Biochemist: The target is alkyl hydroperoxide reductase from Bacteroidota: MVVFYRGLHCPVCKKHLQQLHELIPAFEERGVNVVAVSMDTEKRARLSRKDWELPNLILGYELSKESAVEWGLYLSEAVKDGEPAVFSEPGLFLIDNKNEVYYSNINSNPWGRPYLPTFVKAVDYIVKSGYPARGEMI

The starting nanobody, numbered sequentially along its chain, is: QVQLQESGGGLVQAGGSLRLSCVASGRTSSNTPMVWFRQAPGKERKFVAAILGGETNYAESVKGRFTISRDNAKNTVHLQMNSLKPEDTAVYYCHSLDLSSPRAYWGKGTQVTVSS

The two are predicted to dock like this:
Amino acid sequence: MVVFYRGLHCPVCKKHLQQLHELIPAFEERGVNVVAVSMDTEKRARLSRKDWELPNLILGYELSKESAVEWGLYLSEAVKDGEPAVFSEPGLFLIDNKNEVYYSNINSNPWGRPYLPTFVKAVDYIVKSGYPARGEMI
Amino acid sequence: QVQLQESGGGLVQAGGSLRLSCVASGRTSSNTPMVWFRQAPGKERKFVAAILGGETNYAESVKGRFTISRDNAKNTVHLQMNSLKPEDTAVYYCHSLDLSSPRAYWGKGTQVTVSS
């Protein structure tokens, strides 16, 4: 599972990643590897890991603008002091063992992201029932 | 495309040590997470250790015994396993995520057997 977040400047992202961190054992028990990723510099990602108390969460950094577009993420410009010049808006992806996207959630803003405790239970259903990827009509 | 190849597995007595290596071929960088997993017979794959830049994470069962390290010049990740226990017997897999596209890469695995 790949979780894209906005960066160190985002307090709503802090709360979301803290909840994700608490649920890492539950995801791993279900065979789901968890990584969080932002466009932040290495230094800012390390500060997020330290200051947000995320020692067991892998924080990817320096996601390129090109890669963010390839994932289908929204991009934003800074609108206030303390924001990076450009950053990605949130996304959550489940990638199966065939390197195909099973689930995607893409947000234009930090609110209304998947509620992770309920999402862990959805993973139980997916694994138990063999429920196919949806959104297949293009 | 990234290809991963594990090596350094084998048979060892309890209390012994092994050093696993994972060589990545293709496009990699220091901001690409590299992860070791292991799979005991009849069980699911479990997280062992991860490295990203200078940051490392360990499963609680291996803390203080295992050390992950990275040689970016050689595109190689190492897992130093000390004070090995029979419970550490598993196939050890190297894993990487390609952030340029929604792709994950797995090595073929290397067998570690710890005899009591």

Structural biologist: All the structures and binding changes we discuss come from computation, not from measurement.

Biochemist: The first mutant changes the nanobody's Asp98 to Met and Leu99 to Phe, both in CDR3. How does it fare?

Structural biologist: It ranks lower than the start. Leu99 rests against the target's Val37 and makes a backbone hydrogen bond to its Trp71, which Asp98 only grazes. The mutant has no reliably predicted binding mode, so I cannot describe new contacts or say which substitution is responsible.

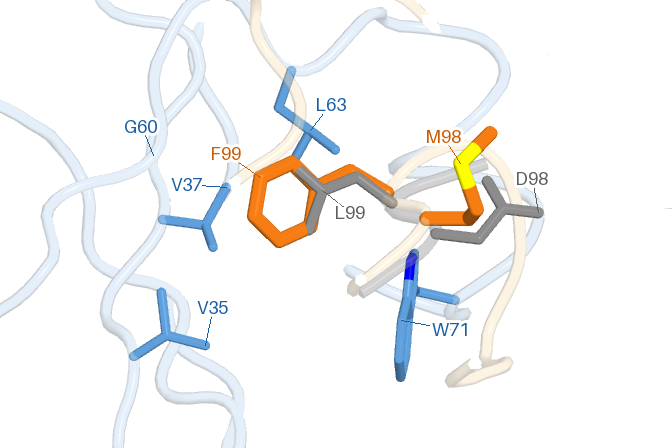
Leu99 to Phe and Asp98 to Met near the target's Val37 and Trp71, with old side chains in gray, new ones in orange and target residues in blue. Only one of the repeated predictions is pictured each time, with dashes for its possible hydrogen bonds; a bond that most other predictions lack is treated as absent in the text.

Biochemist: What about Gly53 to Gln with Asn57 to Arg, in CDR2?

Structural biologist: That pair is predicted to strengthen binding. Gly53 hardly reaches the target, whereas Gln53 lies against its Tyr61 and hydrogen-bonds to that residue's backbone. Asn57 has a hydrogen bond to the target's Arg49 and touches its Asn56. Arg57 trades the Arg49 bond for a salt bridge with the target's Glu28, hydrogen bonds to its Asn33 and Asn56 backbone, and contact with its Ile58.

Both longer side chains find polar partners, which plausibly outweighs CDR1 losing some contact with the target's Tyr61 and Ile58. I cannot divide the credit, and both enter the working design.

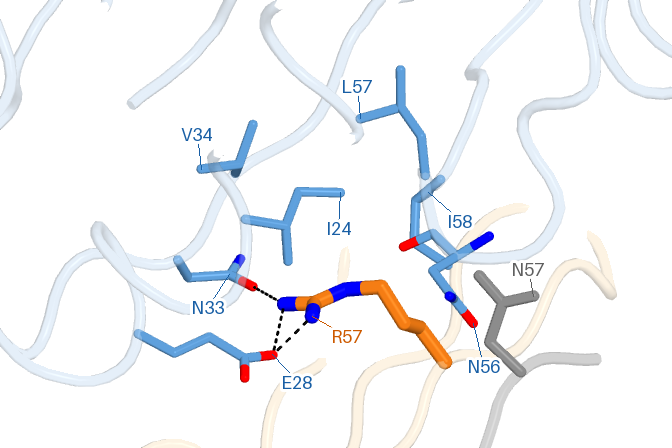
Asn57 to Arg, with the target's Glu28, Asn33, Asn56 and Ile58.

Biochemist: Suppose Arg57 goes to Tyr, and Ser100 in CDR3 to Tyr.

Structural biologist: The mutant ranks far below the working design. Tyrosine cannot reproduce the salt bridge from Arg57 to the target's Glu28, and Ser100, which skims the target's Ser67, Glu70 and Trp71, becomes much bulkier. Either could matter, but the modelled complex is too uncertain to tell.

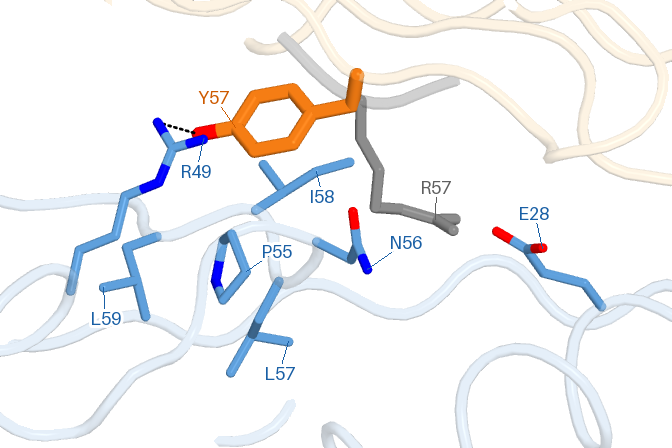
Arg57 to Tyr, with the target's Glu28, Arg49, Asn56 and Ile58.

Biochemist: And Arg57 to Lys with Ser100 to Asp?

Structural biologist: This is predicted to weaken binding. Lysine keeps the charge but lacks arginine's broad array of hydrogen-bond donors, and aspartate could put a negative charge near the target's Glu70. Those are chemical guesses, since no dependable placement emerges. Arg57 and Ser100 stay.

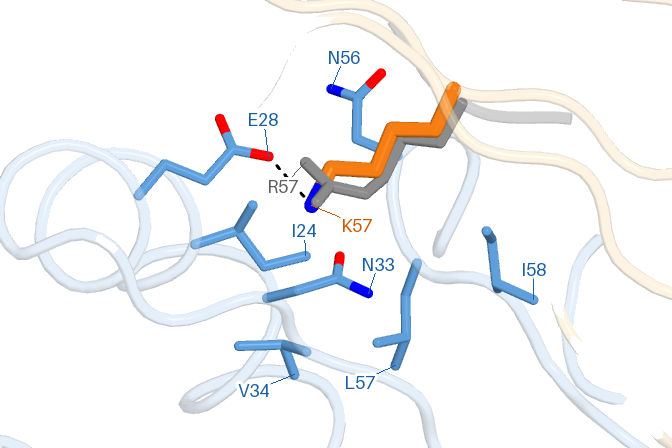
Arg57 to Lys, with the target's Glu28, Asn33, Asn56 and Ile58.

Biochemist: What happens with Leu97 to Asn and Leu99 to Thr in CDR3?

Structural biologist: Together they are predicted to be damaging. In the working design, Leu97 sits against the target's Val2 and Ile95, and Leu99 against its Val37. These are nonpolar strand residues, so smaller, polar side chains would probably cover them poorly. The mutant's own contacts cannot be modelled with confidence.

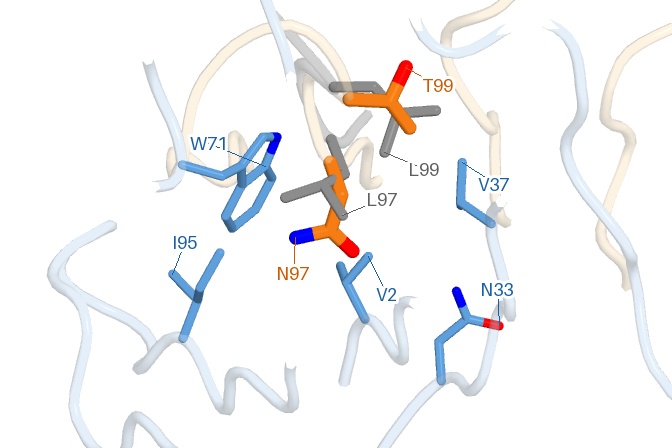
Leu99 to Thr and Leu97 to Asn, with the target's Val2, Val37, Trp71 and Ile95.

Biochemist: Next is Asp98 to Leu with Ser100 to Gly.

Structural biologist: Binding is predicted to be much weaker. Both original residues touch the target only lightly, near its Trp71, and the mutant has no trustworthy docked position, so contacts don't explain the drop. These residues may help shape the loop around Leu99, and glycine would make it more flexible.

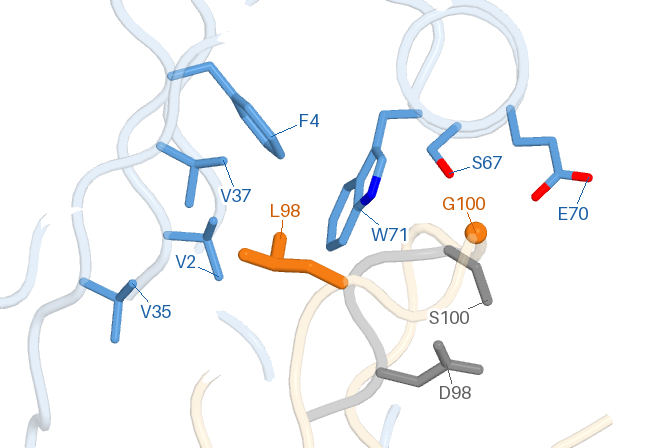
Ser100 to Gly and Asp98 to Leu, with the target's Ser67, Glu70 and Trp71.

Biochemist: How about Ala50 to Thr in CDR2, with Ser100 to Thr?

Structural biologist: They are predicted to be tolerated, ranking about level with the working design. Thr50 settles against the target's Ile58, which alanine only brushes, and Thr100 makes a backbone hydrogen bond to the target's Ser67. Small hydroxyl-bearing residues seem to fit, but the added contacts bring no clear gain, and neither substitution is kept.

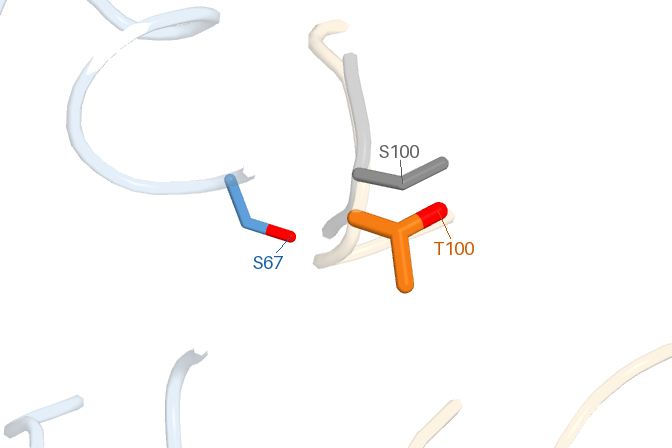
Ser100 to Thr beside the target's Ser67.

Biochemist: What does Arg103 to Ser, in CDR3, do by itself?

Structural biologist: Predicted binding is essentially unchanged. Arg103 leans on the target's Asn99, and serine scarcely reaches it. I infer that neither this contact nor the charge contributes much. The working design retains Arg103.

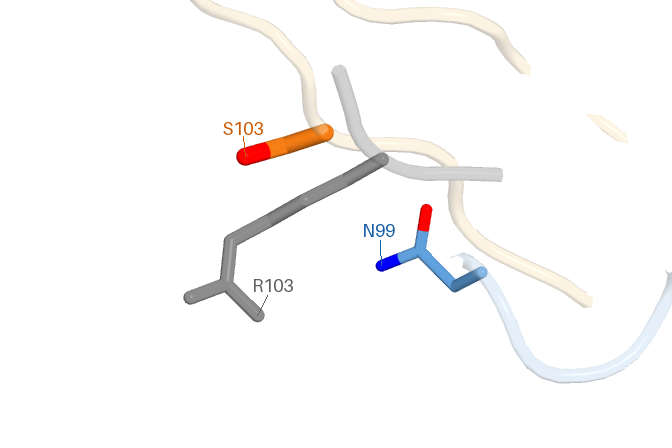
Arg103 to Ser beside the target's Asn99.

Biochemist: And Glu55 to Gln, in CDR2?

Structural biologist: That is predicted to strengthen binding greatly. Glu55 forms salt bridges with the target's Arg46 and Arg49. Gln55 gives these up, but hydrogen-bonds to Arg49, lies against the target's Ile58 and Leu59, and makes a hydrogen bond to the Leu59 backbone. Elsewhere, the nanobody's Phe37 loses contact with the target's Asn33.

Exposed salt bridges often yield little, because water competes for the charges. A neutral amide is easier to bury and can donate a hydrogen bond as well as accept one, which probably suits this target loop better. Gln55 joins the working design.

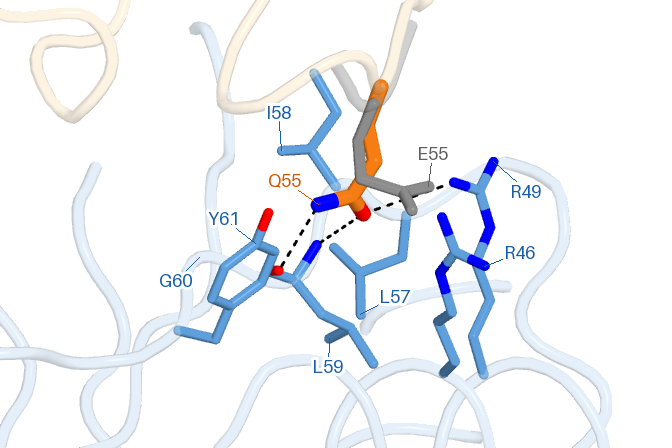
Glu55 to Gln, with the target's Arg46, Arg49, Ile58 and Leu59.

Biochemist: Now take Leu99 to Tyr with Tyr105 to Phe, in CDR3.

Structural biologist: This mutant ranks lower. Tyr99 preserves leucine's contacts with the target's Val37 and Trp71, and also reaches its Gly60 and hydrogen-bonds to its Tyr61 backbone. Phe105 loses the faint contact that Tyr105 has with the target's Asn99. The nanobody's Gln53 loses its own bond to the Tyr61 backbone, while its Asn31 gains one. The larger ring may disturb that region, though the contacts alone don't settle why the pair does worse.

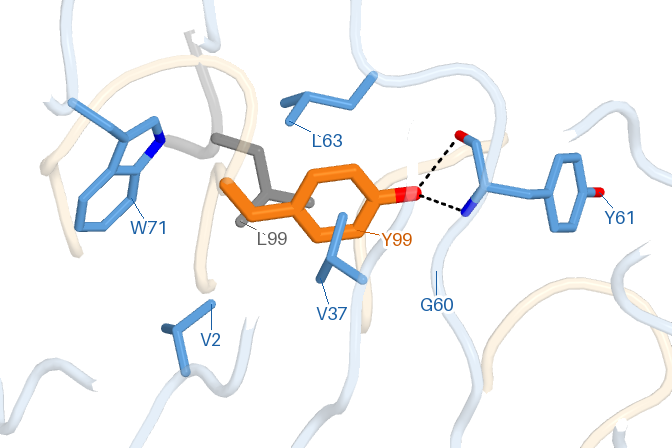
Leu99 to Tyr, with the target's Val37, Gly60, Tyr61 and Trp71.

Biochemist: What of the nanobody's Val35 to Asp, in CDR1, with Gln53 to Val?

Structural biologist: Weaker binding is predicted. Asp35 hydrogen-bonds to the target's Asn33, which valine simply rests against. Val53 cannot make glutamine's hydrogen bond to the target's Tyr61 backbone and hardly touches that residue. The nanobody's Asn31 picks up contacts there, but Gln55 slips off the target's Ile58. Losing the Gln53 bond or partly burying a charge could each be costly, so neither takes sole blame.

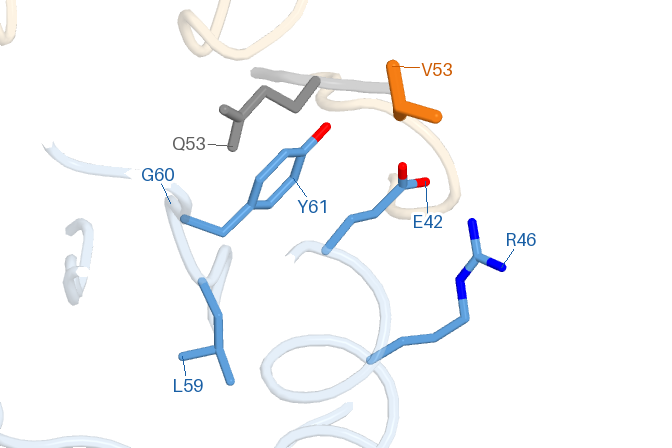
Gln53 to Val, with the target's Glu42, Arg46 and Tyr61.

Biochemist: How do Pro102 to Arg and Ala104 to Gly, in CDR3, compare?

Structural biologist: They are predicted to be advantageous. Pro102 contacts the target's Trp71 and Val101. Arg102 keeps Trp71, lies along the target's Glu70 and hydrogen-bonds to its backbone. Gly104 has less contact with the target's Asn99 than alanine does, but retains the backbone hydrogen bond.

The nanobody also gains hydrogen bonds from His95 to the target's Asn99 and from Trp106 to the target's Asn97 backbone, while Leu97 leaves the target's Val2. Removing a proline and adding a glycine may let the loop settle differently. Both substitutions go into the working design.

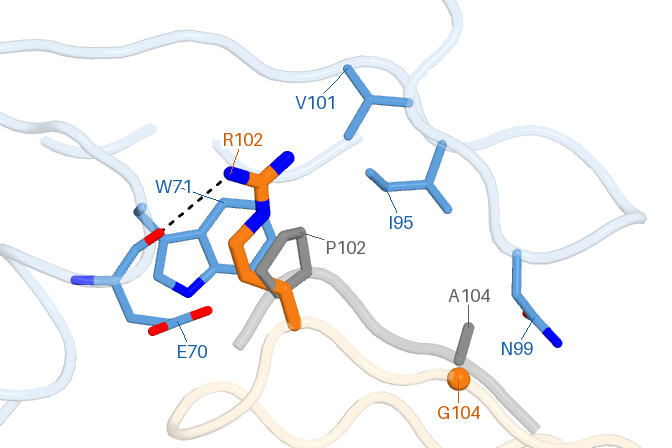
Pro102 to Arg and Ala104 to Gly, with the target's Glu70, Trp71, Asn99 and Val101.

Biochemist: What about Ser101 to Thr, also in CDR3?

Structural biologist: It ranks about the same. Either residue just grazes the target's Glu70, so the extra methyl group apparently has little to do. Arg57 gains some contact with the target's Glu28, without evident benefit, and the working design stays as it is.

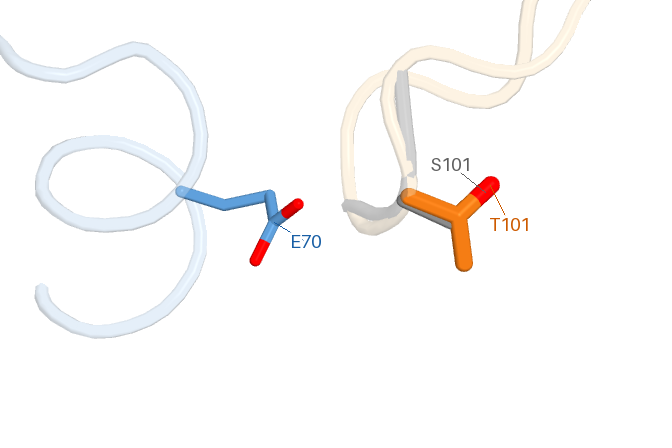
Ser101 to Thr beside the target's Glu70.

Biochemist: And Pro33 to Tyr in CDR1, combined with Ser101 to Thr?

Structural biologist: This one ranks higher. Pro33 has no consistent contact in the working design, whereas Tyr33 lies against the target's Asn33 and Val35 and hydrogen-bonds to that asparagine. Thr101 still only skims the target's Glu70. Since it makes no difference alone, the tyrosine probably supplies the gain, offering both a ring and a polar tip to a mixed surface.

Other contacts shift too: Ser100 gains a backbone hydrogen bond to the target's Ser67 and Leu97 meets its Ile95, while Gln55 loses the bond to its Arg49. Both substitutions are carried forward.

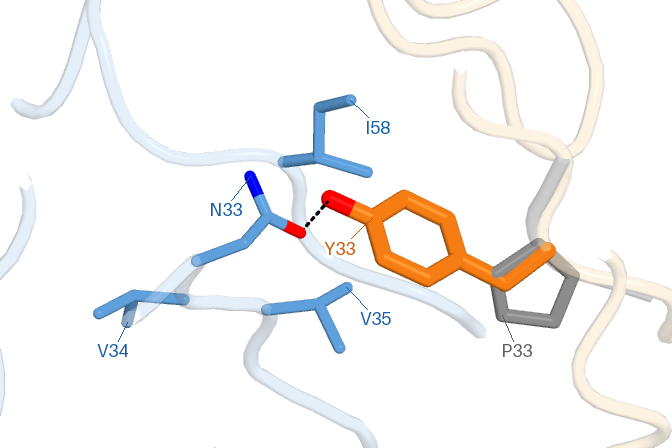
Pro33 to Tyr, with the target's Asn33, Val35 and Ile58.

Biochemist: What follows from Leu97 to Phe with Leu99 to Val?

Structural biologist: The pair is predicted to be tolerated, with no clear change. Phe97 keeps leucine's contact with the target's Ile95 and adds its Trp71. Val99 keeps the Val37 contact and the backbone bond to Trp71, and also touches the target's Phe4 and lies against Trp71. This patch seems to accept different nonpolar shapes, perhaps because one residue grows as the other shrinks. The leucines remain.

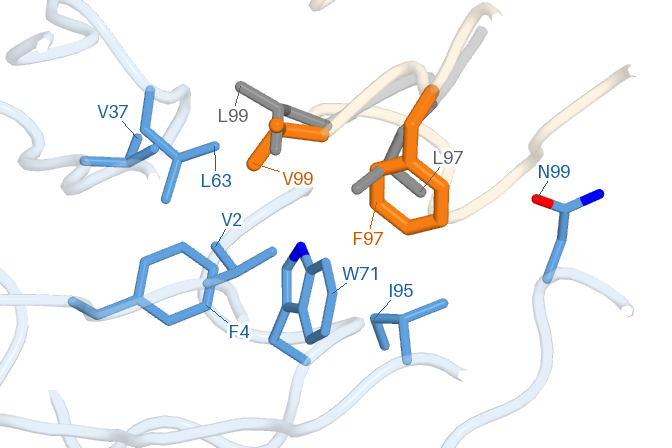
Leu99 to Val and Leu97 to Phe, with the target's Phe4, Val37, Trp71 and Ile95.

Biochemist: Which design comes out best overall?

Structural biologist: The one carrying Tyr33, Gln53, Gln55, Arg57, Thr101, Arg102 and Gly104. It ranks far above the start, and its interface is predicted with confidence. Its sequence is: QVQLQESGGGLVQAGGSLRLSCVASGRTSSNTYMVWFRQAPGKERKFVAAILQGQTRYAESVKGRFTISRDNAKNTVHLQMNSLKPEDTAVYYCHSLDLSTRRGYWGKGTQVTVSS

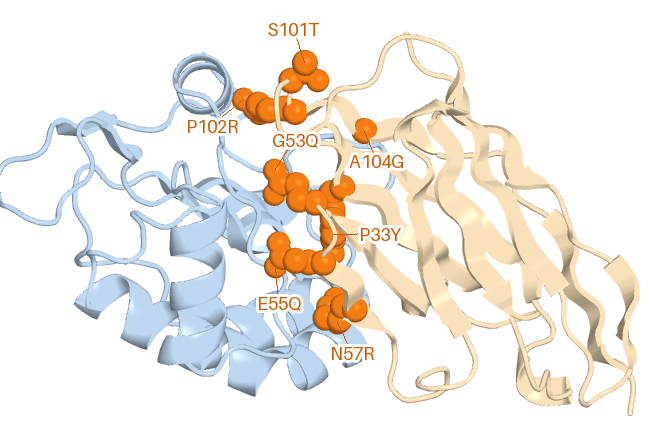
The final complex, with the target in pale blue, the nanobody in pale orange and side chains that differ from the start as orange spheres.

Biochemist: So what does this target want from a binder?

Structural biologist: The predictions favor a CDR2 that follows the target's loop from Asn56 to Tyr61. The clearest preference is glutamine over glutamate at nanobody position 55, bonding to the target's Leu59 backbone. Beside it, Leu52 covers the target's Ile58, Gln53 bonds to its Tyr61 backbone and Arg57 pairs with its Glu28. Tyr33 in CDR1 and the framework's Phe37 and Phe47 gather around the target's Asn33.

In CDR3, they favor nonpolar side chains at 97 and 99 against the target's Ile95 and Val37, serine or threonine at 100, and Arg102 with Gly104, facing the target's Glu70, Trp71 and Asn99. Positions 101 and 103 appear more forgiving.

They argue against making both leucines polar, placing an aromatic ring at 99 or an aspartate at 35, and replacing Gln53, Arg57 or Asp98, although each warning rests on paired substitutions. Extra contacts alone do not reliably improve predicted binding; the favored designs combine nonpolar contact with hydrogen bonds to the target's backbone.